# Fitting an antibody to a charged, largely helical surface

How can a binder grip a surface where acidic and basic side chains crowd around a few hydrophobic ones? Covering nonpolar groups is generally favorable, but burying a charge without a partner is costly. An antibody Fv meets this problem on a putative bifunctional signaling protein/50S ribosomal protein L9 from Eubacteriales.

Target sequence, possibly a single domain: MTAAQAADELLSLKGVKASFVVFPSGENVQMSARSLGEVNVQVILEALGGGGNSTTAGGRVENTDVETVKSRLLEAIDAYFEK

Starting antibody: VH: EVKLHQSGAELVNPGASVKISCKAPGYIFTLRPIEWVKQRPGHGLEWIGEIFARVNYTNYNEKFKDKATFTADTSSNTAYMQLSSLTSDDSAVYYCAKHGLRYWGQGTTVTVSS VL: DIELTQSPSSMYASLGERVTITCKASQDISKYLNWFQQKPGKSPKTLIYHASNLMDGVPSRFSGSGSGQDYSLIISSLEFEDMGIYYCLQRFKLPYTFGGGTKLELK

Folding the sequences together gives this model.
Amino acid sequence: MTAAQAADELLSLKGVKASFVVFPSGENVQMSARSLGEVNVQVILEALGGGGNSTTAGGRVENTDVETVKSRLLEAIDAYFEK
Amino acid sequence: EVKLHQSGAELVNPGASVKISCKAPGYIFTLRPIEWVKQRPGHGLEWIGEIFARVNYTNYNEKFKDKATFTADTSSNTAYMQLSSLTSDDSAVYYCAKHGLRYWGQGTTVTVSS
Amino acid sequence: DIELTQSPSSMYASLGERVTITCKASQDISKYLNWFQQKPGKSPKTLIYHASNLMDGVPSRFSGSGSGQDYSLIISSLEFEDMGIYYCLQRFKLPYTFGGGTKLELK
């Protein structure tokens, strides 16, 4: 529970269209994403080795820290909107 | 193509501060971070850190957290790095870059006089 | 911090020769490794990203390979314009770190 409570919500894209949460879990970092359907969070999370569906996605990055995953996730979000 | 344009060379006194600018195209300025890199002869390349301008989120290499400060002005599509309390060890060429260091500015030479 | 050790630190090679430059990481970096070329007085130029993906406009004689801790940049047939210093960079874990460089000179 402490690790989940330390989670950081990264970005509310173009209003409240998608949310992303990353949090530490031991030596790993967990990711969770939700959207209302317009933003395909599956595509974004797949860039970090995660998966799910267009409105709900998650994943785990091993042997890393929150700062690294947050940076990668922000870059994946930006890459998604470049296209 | 993406072109990053940095401010010109600086000759500064020890103990002073300097602020280097990096201008990027507006259509991509808020996407992807601006990253900063230091290059000294004999010390190779060092990653200083990054700023995601859209969300004002920064990551600093711990080595530089008391030396460098990143800001961004989205209205002018310009990122800034301020270097403080300058010493001779800060004399270097400083680069900005984008897209995971795919696109590099031309570099800004900072020379700290004695 | 993740350390990258490049080998050799410098080398001489002849035109047309196959050149291999290596980069060893202090831990598994899962192919989060880029290669750069820098010529005197110029900004670095990215050649390879994510261990093996060639940047657009980079000649096909350049290639990258590797996984885990061990990575290589290969120039299949050396050209005069390939002289310079080559760096690797890991982007697996903050802070990102560069290798020490490999100076490639014409024999």

All structures and binding effects here are computed, so however believable they look, none has been measured. Numbering runs sequentially along each chain, and antibody residues are marked heavy or light. Each step is compared with the template, the best design up to that point.

## Step 1

Problem: What does heavy Tyr57Leu + His99Asn do to the starting antibody?

Solution: Computed binding goes down sharply. Heavy Tyr57 originally rests against target Lys70 and Leu74, while heavy His99 has no lasting contact. The variant cannot be placed reliably on the target, so the cause stays open.

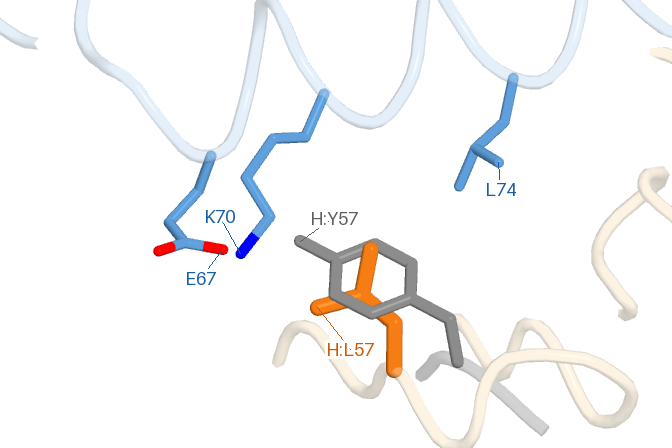
Heavy Tyr57Leu near target Glu67, Lys70 and Leu74, with the old side chain gray, the new one orange and target residues blue. In every panel, a dashed line is a polar contact in that particular model; the text counts only contacts that most of the models share.

## Step 2

Problem: How does heavy Phe29Ser + His99Asn + light Leu94Asn fare?

Solution: This variant is expected to be a stronger binder and becomes the template. Light Asn94 gives up leucine's packing against target Glu67 and Thr68, but its backbone now hydrogen-bonds to Asp65 as well as Thr68. Heavy Tyr57 and light Phe92 also gain hydrogen bonds. A polar residue may suit this acidic patch, although the heavy mutations, neither in steady contact, could contribute indirectly.

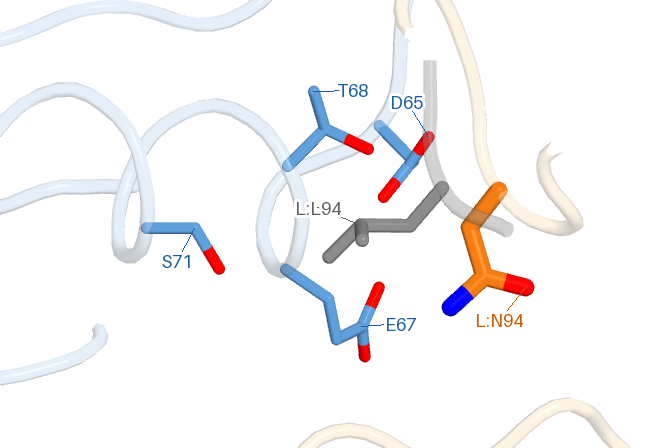
Light Leu94Asn beside target Asp65, Glu67, Thr68 and Ser71.

## Step 3

Problem: What follows from heavy Pro33Ala + Tyr57Leu + light Asn94Leu?

Solution: The combination is predicted to be damaging. Heavy Ala33 loses proline's contact with target Glu75. Heavy Leu57 still reaches target Lys70, but neither Leu74 nor the Glu67 backbone. Light Leu94 recovers its earlier packing and drops the bond to target Asp65. Any of these losses could matter.

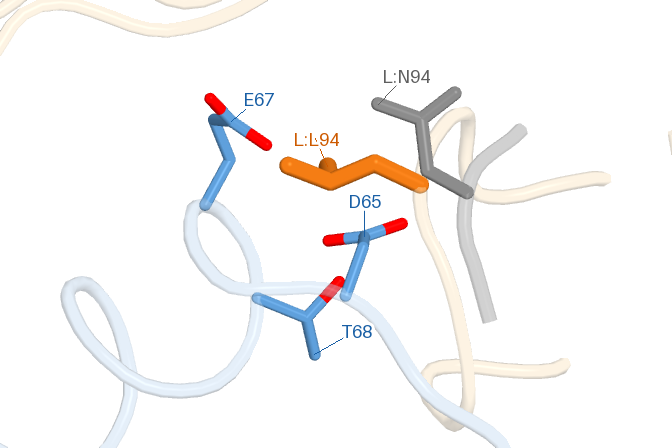
Light Asn94Leu with target Asp65, Glu67 and Thr68.

## Step 4

Problem: Which way does heavy Leu31Ser + Pro33Ile move computed binding?

Solution: It goes far down. In the template, heavy Leu31 lies against target Ile77 and Asp78, and heavy Pro33 against Glu75. The variant has no dependable bound structure. Removing a hydrophobic contact and proline's restraint on the loop is a plausible cause.

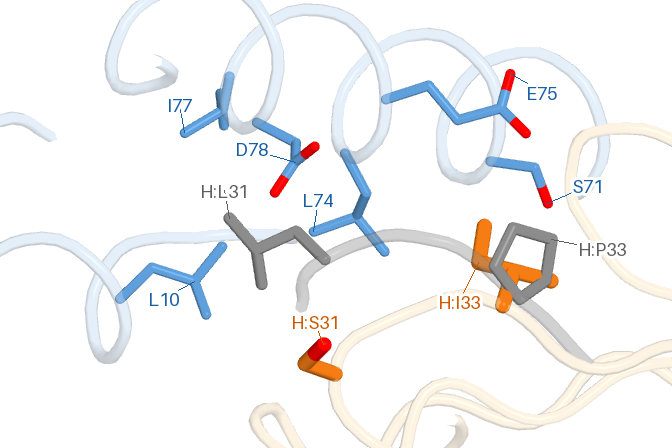
Heavy Leu31Ser + Pro33Ile laid onto the template's pose, near target Leu74, Glu75, Ile77 and Asp78.

## Step 5

Problem: What is the effect of heavy Tyr57Leu + light Ser52Thr + Asn94Leu?

Solution: A much weaker binder is expected. The two leucines repeat their losses from step 3, and the salt bridge from light Arg91 to target Glu75 also disappears. Light position 52 makes no steady contact with either side chain, so its part is unexplained.

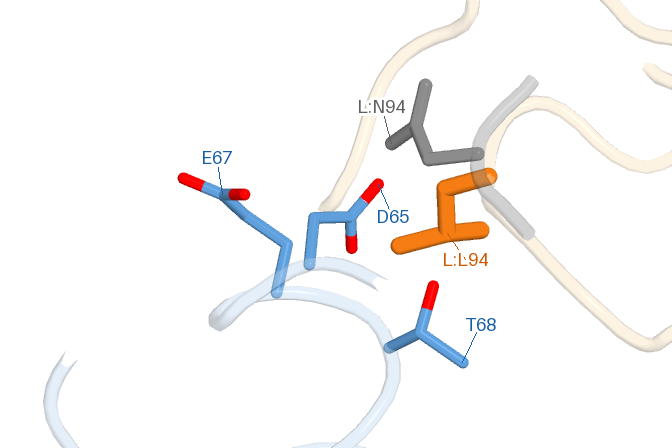
Light Asn94Leu alongside target Asp65, Glu67 and Thr68.

## Step 6

Problem: How does the template respond to light Phe92Tyr + Asn94Phe?

Solution: Computed binding goes down. Light Tyr92 adds a hydrogen bond to the backbone of target Glu62, and light Phe94 covers target Glu67, Thr68 and Ser71 but loses the Asp65 bond. Meanwhile, heavy Val55 leaves target Leu74, and heavy Tyr57 and Asn59 lose their Glu67 contacts. The bulkier light loop may gain its contacts at the heavy chain's expense.

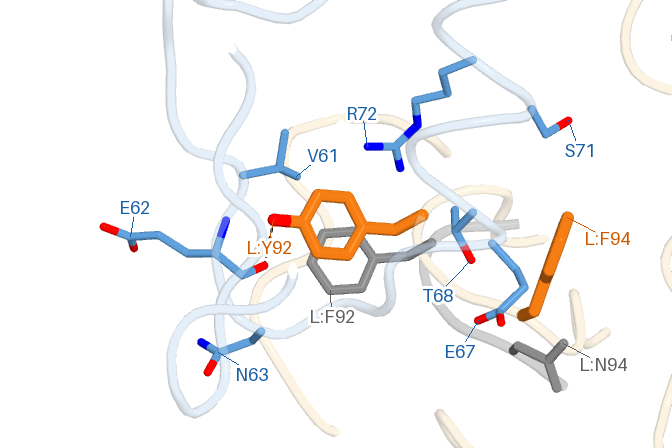
Light Phe92Tyr + Asn94Phe among target Val61, Glu62, Glu67, Thr68, Ser71 and Arg72.

## Step 7

Problem: What happens with heavy Ile28Phe + Tyr57Leu + light Asn94Pro?

Solution: The set is predicted to be severely damaging, and no trustworthy complex emerges. In the template, heavy Ile28 has no steady contact, heavy Tyr57 meets target Lys70 and Leu74, and light Asn94 bonds through its backbone. Proline lacks a backbone NH and could disrupt that bonding.

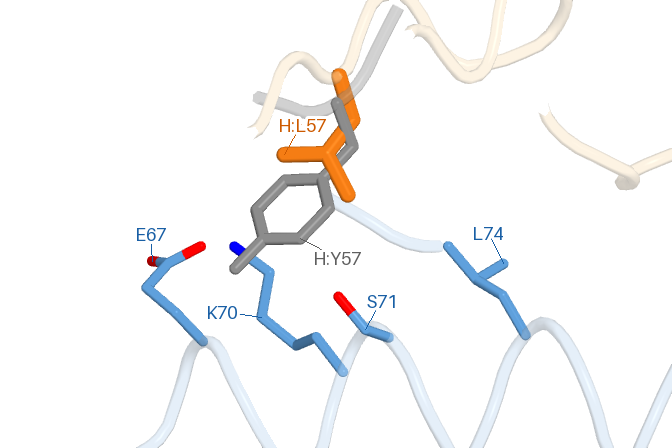
Heavy Tyr57Leu near target Glu67, Lys70, Ser71 and Leu74.

## Step 8

Problem: Where does heavy Tyr57Leu + light Phe92Tyr + Asn94Leu lead?

Solution: Computed binding falls steeply. In the template, heavy Tyr57 holds the target helix, while light Phe92 and Asn94 engage the neighboring target loop from Asn63 to Asp65. Changing both regions may loosen the fit, but the variant's placement is too uncertain to show how.

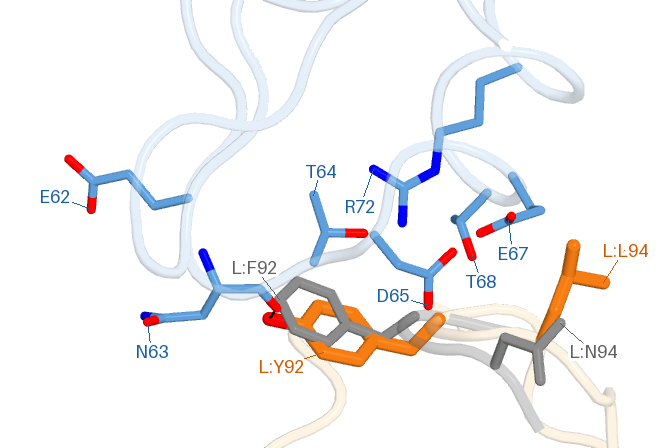
Light Phe92Tyr + Asn94Leu by target Asn63, Thr64, Asp65, Thr68 and Arg72.

## Step 9

Problem: What should be expected of heavy Arg32His + Glu50Asn?

Solution: This is expected to be a far weaker binder. Heavy His32 touches target Glu75 and Asp78 without arginine's salt bridge to Asp78. Heavy Asn50 only grazes target Ser71, to which the glutamate forms a hydrogen bond. Heavy Asn59 picks up a bond to Ser71, apparently without making up the difference. The two mutations' effects cannot be separated here.

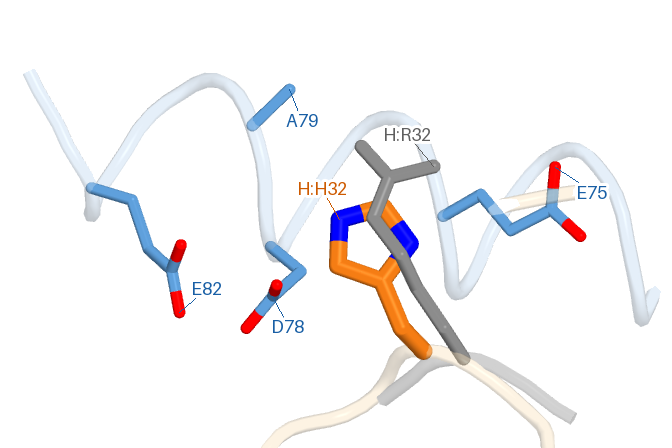
Heavy Arg32His with target Glu75, Asp78, Ala79 and Glu82.

## Step 10

Problem: How does heavy Arg102Asp + light Tyr32Leu + Asn94Leu compare with the template?

Solution: It is predicted to be highly damaging. Light Leu32 scarcely reaches target Arg72, against which the tyrosine rests, and light Leu94 again lacks the bond to target Asp65. Heavy position 102 has no steady contact before or after, though its new negative charge could be unfavorable toward an acidic site.

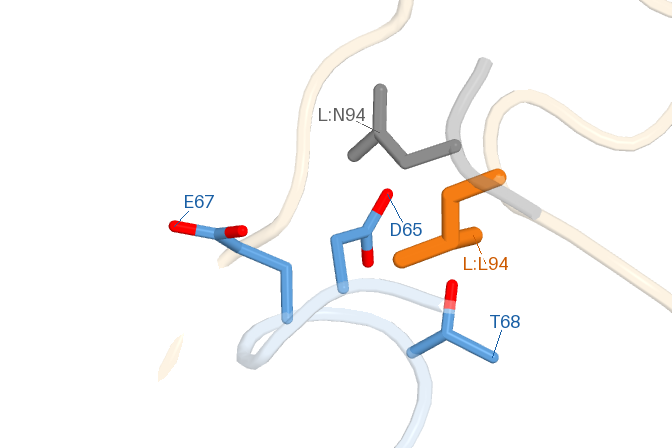
Light Asn94Leu next to target Asp65, Glu67 and Thr68.

## Step 11

Problem: What results from heavy Ile28Phe + Arg32Tyr + light Tyr32Phe?

Solution: Computed binding goes up, and all three mutations enter the template. Light Phe32 stays against target Arg72, suggesting that a ring without a hydroxyl suffices. Heavy Phe28 just brushes target Glu82, and heavy Tyr32 gives up the salt bridge to target Asp78, so that bridge appears dispensable. Heavy Glu50 gains a salt bridge to target Arg72, although it and heavy Glu35 approach the like-charged target Glu75. These mixed changes do not clearly explain the gain.

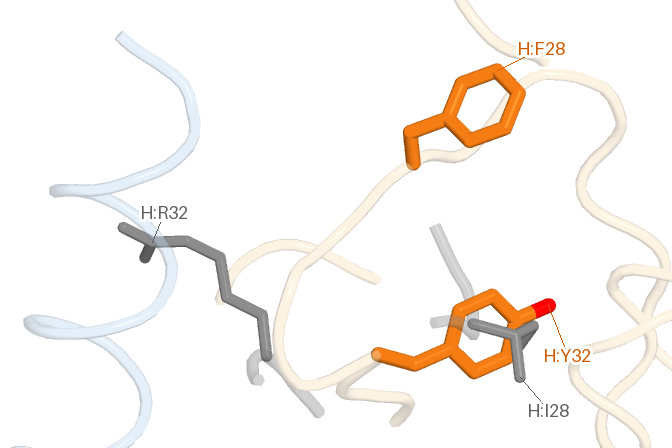
Heavy Arg32Tyr + Ile28Phe, with the earlier binder laid onto the variant's pose and no target residue near enough to draw.

## Step 12

Problem: What does heavy Asn59Gln + Gly100Pro + light Tyr96Lys do?

Solution: A much weaker binder is expected, with no reliable bound arrangement. In the template, heavy Asn59 hydrogen-bonds to target Ser71, heavy Gly100 skims Glu75, and light Tyr96 touches target Thr68 and bonds to Arg72. Lysine could repel that arginine, while proline could distort the heavy loop.

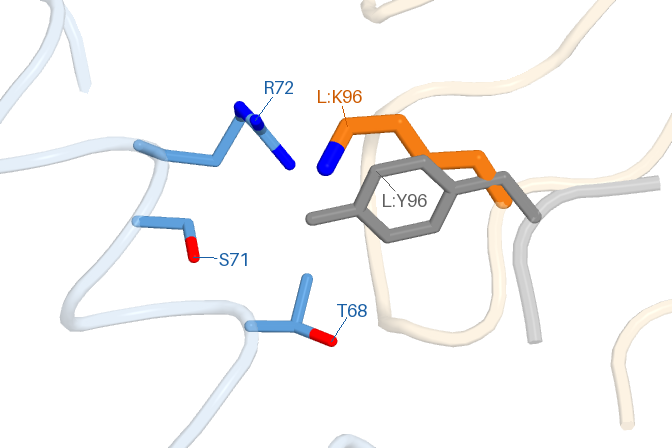
Light Tyr96Lys laid onto the template's pose, beside target Thr68, Ser71 and Arg72.

## Step 13

Problem: How does heavy Leu101Phe + light Phe32Tyr + Asn94Leu turn out?

Solution: Computed binding drops greatly, and the new contacts cannot be assigned. Tyrosine at light position 32 fits against target Arg72 in earlier templates, which makes it a less likely cause. Suspicion falls on replacing light Asn94 or enlarging heavy Leu101, although the latter has no steady target contact.

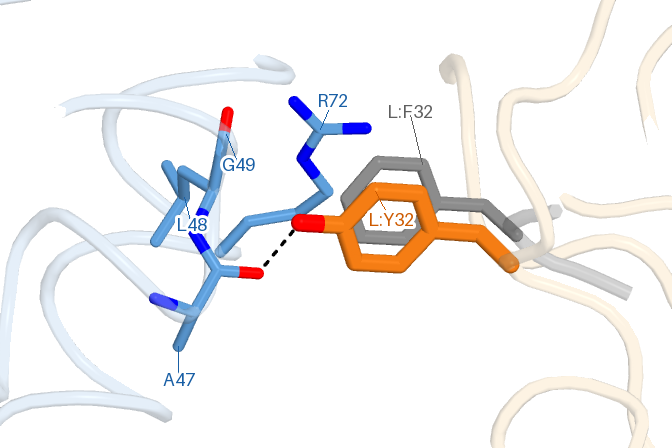
Light Phe32Tyr with target Ala47, Leu48, Gly49 and Arg72.

## Step 14

Problem: What is the prediction for heavy Ser29Phe + Leu101Phe + light Asn94Pro?

Solution: These mutations are predicted to be very damaging. Heavy Ser29 hydrogen-bonds to target Asp78 in this template, which a phenylalanine side chain cannot do. Proline may again upset the backbone bonds from light position 94 to target Asp65 and Thr68. Without a credible complex, both explanations remain inferences.

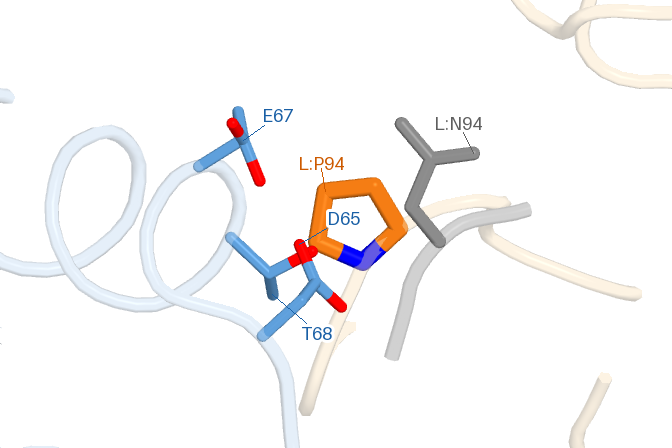
Light Asn94Pro laid onto the template's pose, near target Asp65, Glu67 and Thr68.

## Step 15

Problem: How does heavy Tyr32Arg + Tyr57Phe affect the design?

Solution: The pair is predicted to be advantageous and is carried forward. Heavy Arg32 restores the salt bridge to target Asp78. Heavy Phe57 loses the hydrogen bond to the target Glu67 backbone and the Ser71 contact, yet lies against Glu67, Lys70 and Leu74. Given the leucine variants, the ring seems more important than the hydroxyl, though the gain could come from either mutation.

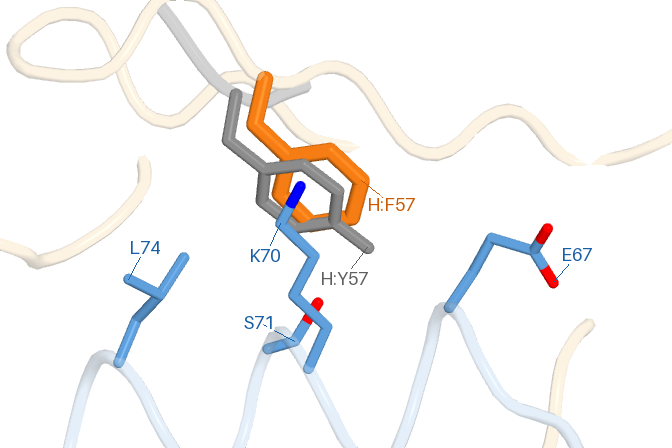
Heavy Tyr57Phe beside target Glu67, Lys70, Ser71 and Leu74.

## Step 16

Problem: What comes of heavy Phe57Ile + light Arg91Ile + Phe92Glu?

Solution: Computed binding goes down by a wide margin. The antibody sits differently, with heavy Ile57 at target Leu48, light Ile91 at target Asn40, and light Glu92 at target Asn53 and Ser54. Losing both rings and the salt bridge from light Arg91 to target Glu75 probably undermines the original fit.

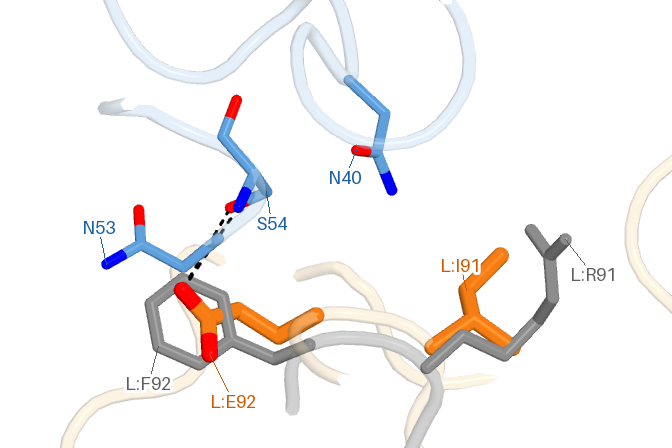
Light Phe92Glu + Arg91Ile near target Asn40, Asn53 and Ser54, with the template laid onto the variant's pose.

## What this target wants

The best design comes from step 15 and is expected to be a much stronger binder than the starting antibody. It carries heavy Ile28Phe + Phe29Ser + Tyr57Phe + His99Asn and light Tyr32Phe + Leu94Asn.

Final antibody: VH: EVKLHQSGAELVNPGASVKISCKAPGYFSTLRPIEWVKQRPGHGLEWIGEIFARVNFTNYNEKFKDKATFTADTSSNTAYMQLSSLTSDDSAVYYCAKNGLRYWGQGTTVTVSS VL: DIELTQSPSSMYASLGERVTITCKASQDISKFLNWFQQKPGKSPKTLIYHASNLMDGVPSRFSGSGSGQDYSLIISSLEFEDMGIYYCLQRFKNPYTFGGGTKLELK

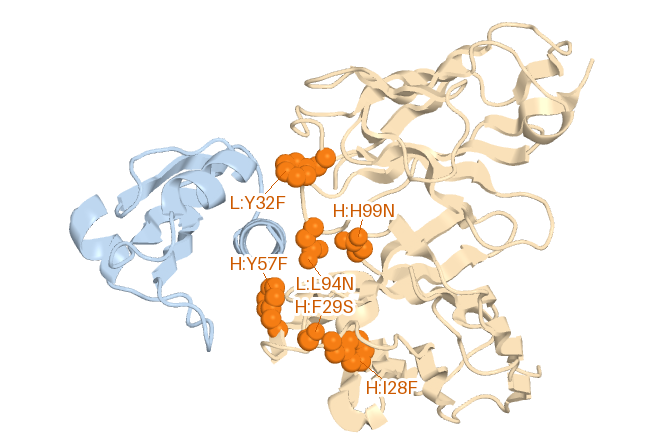
The final complex, with the target pale blue, the binder pale orange and side chains that differ from the start as orange spheres.

The predictions favor nonpolar cover along the target helix. Heavy Leu31, Phe52, Val55 and an aromatic residue at heavy position 57 surround target Leu74, while heavy Pro33 meets target Glu75. Rings are also favored at light positions 32 and 96, next to target Arg72, and at light position 92, against target Val61 and Thr64.

Around this packing, they favor polar partners. Heavy Arg32 pairs with target Asp78, light Arg91 pairs with target Glu75, and heavy Glu50 hydrogen-bonds to target Ser71. Asparagine is preferred at light position 94, where the backbone bonds to target Asp65 and Thr68.

The predictions argue against leucine or isoleucine at heavy position 57, and against replacing light Asn94 with leucine, phenylalanine or proline. They also disfavor variants that replace heavy Pro33 or Glu50, or that swap the light chain's contacting rings for charged or aliphatic side chains. Because every step combines mutations, each single-position preference is an inference, best supported where the pattern repeats, at heavy position 57 and light position 94.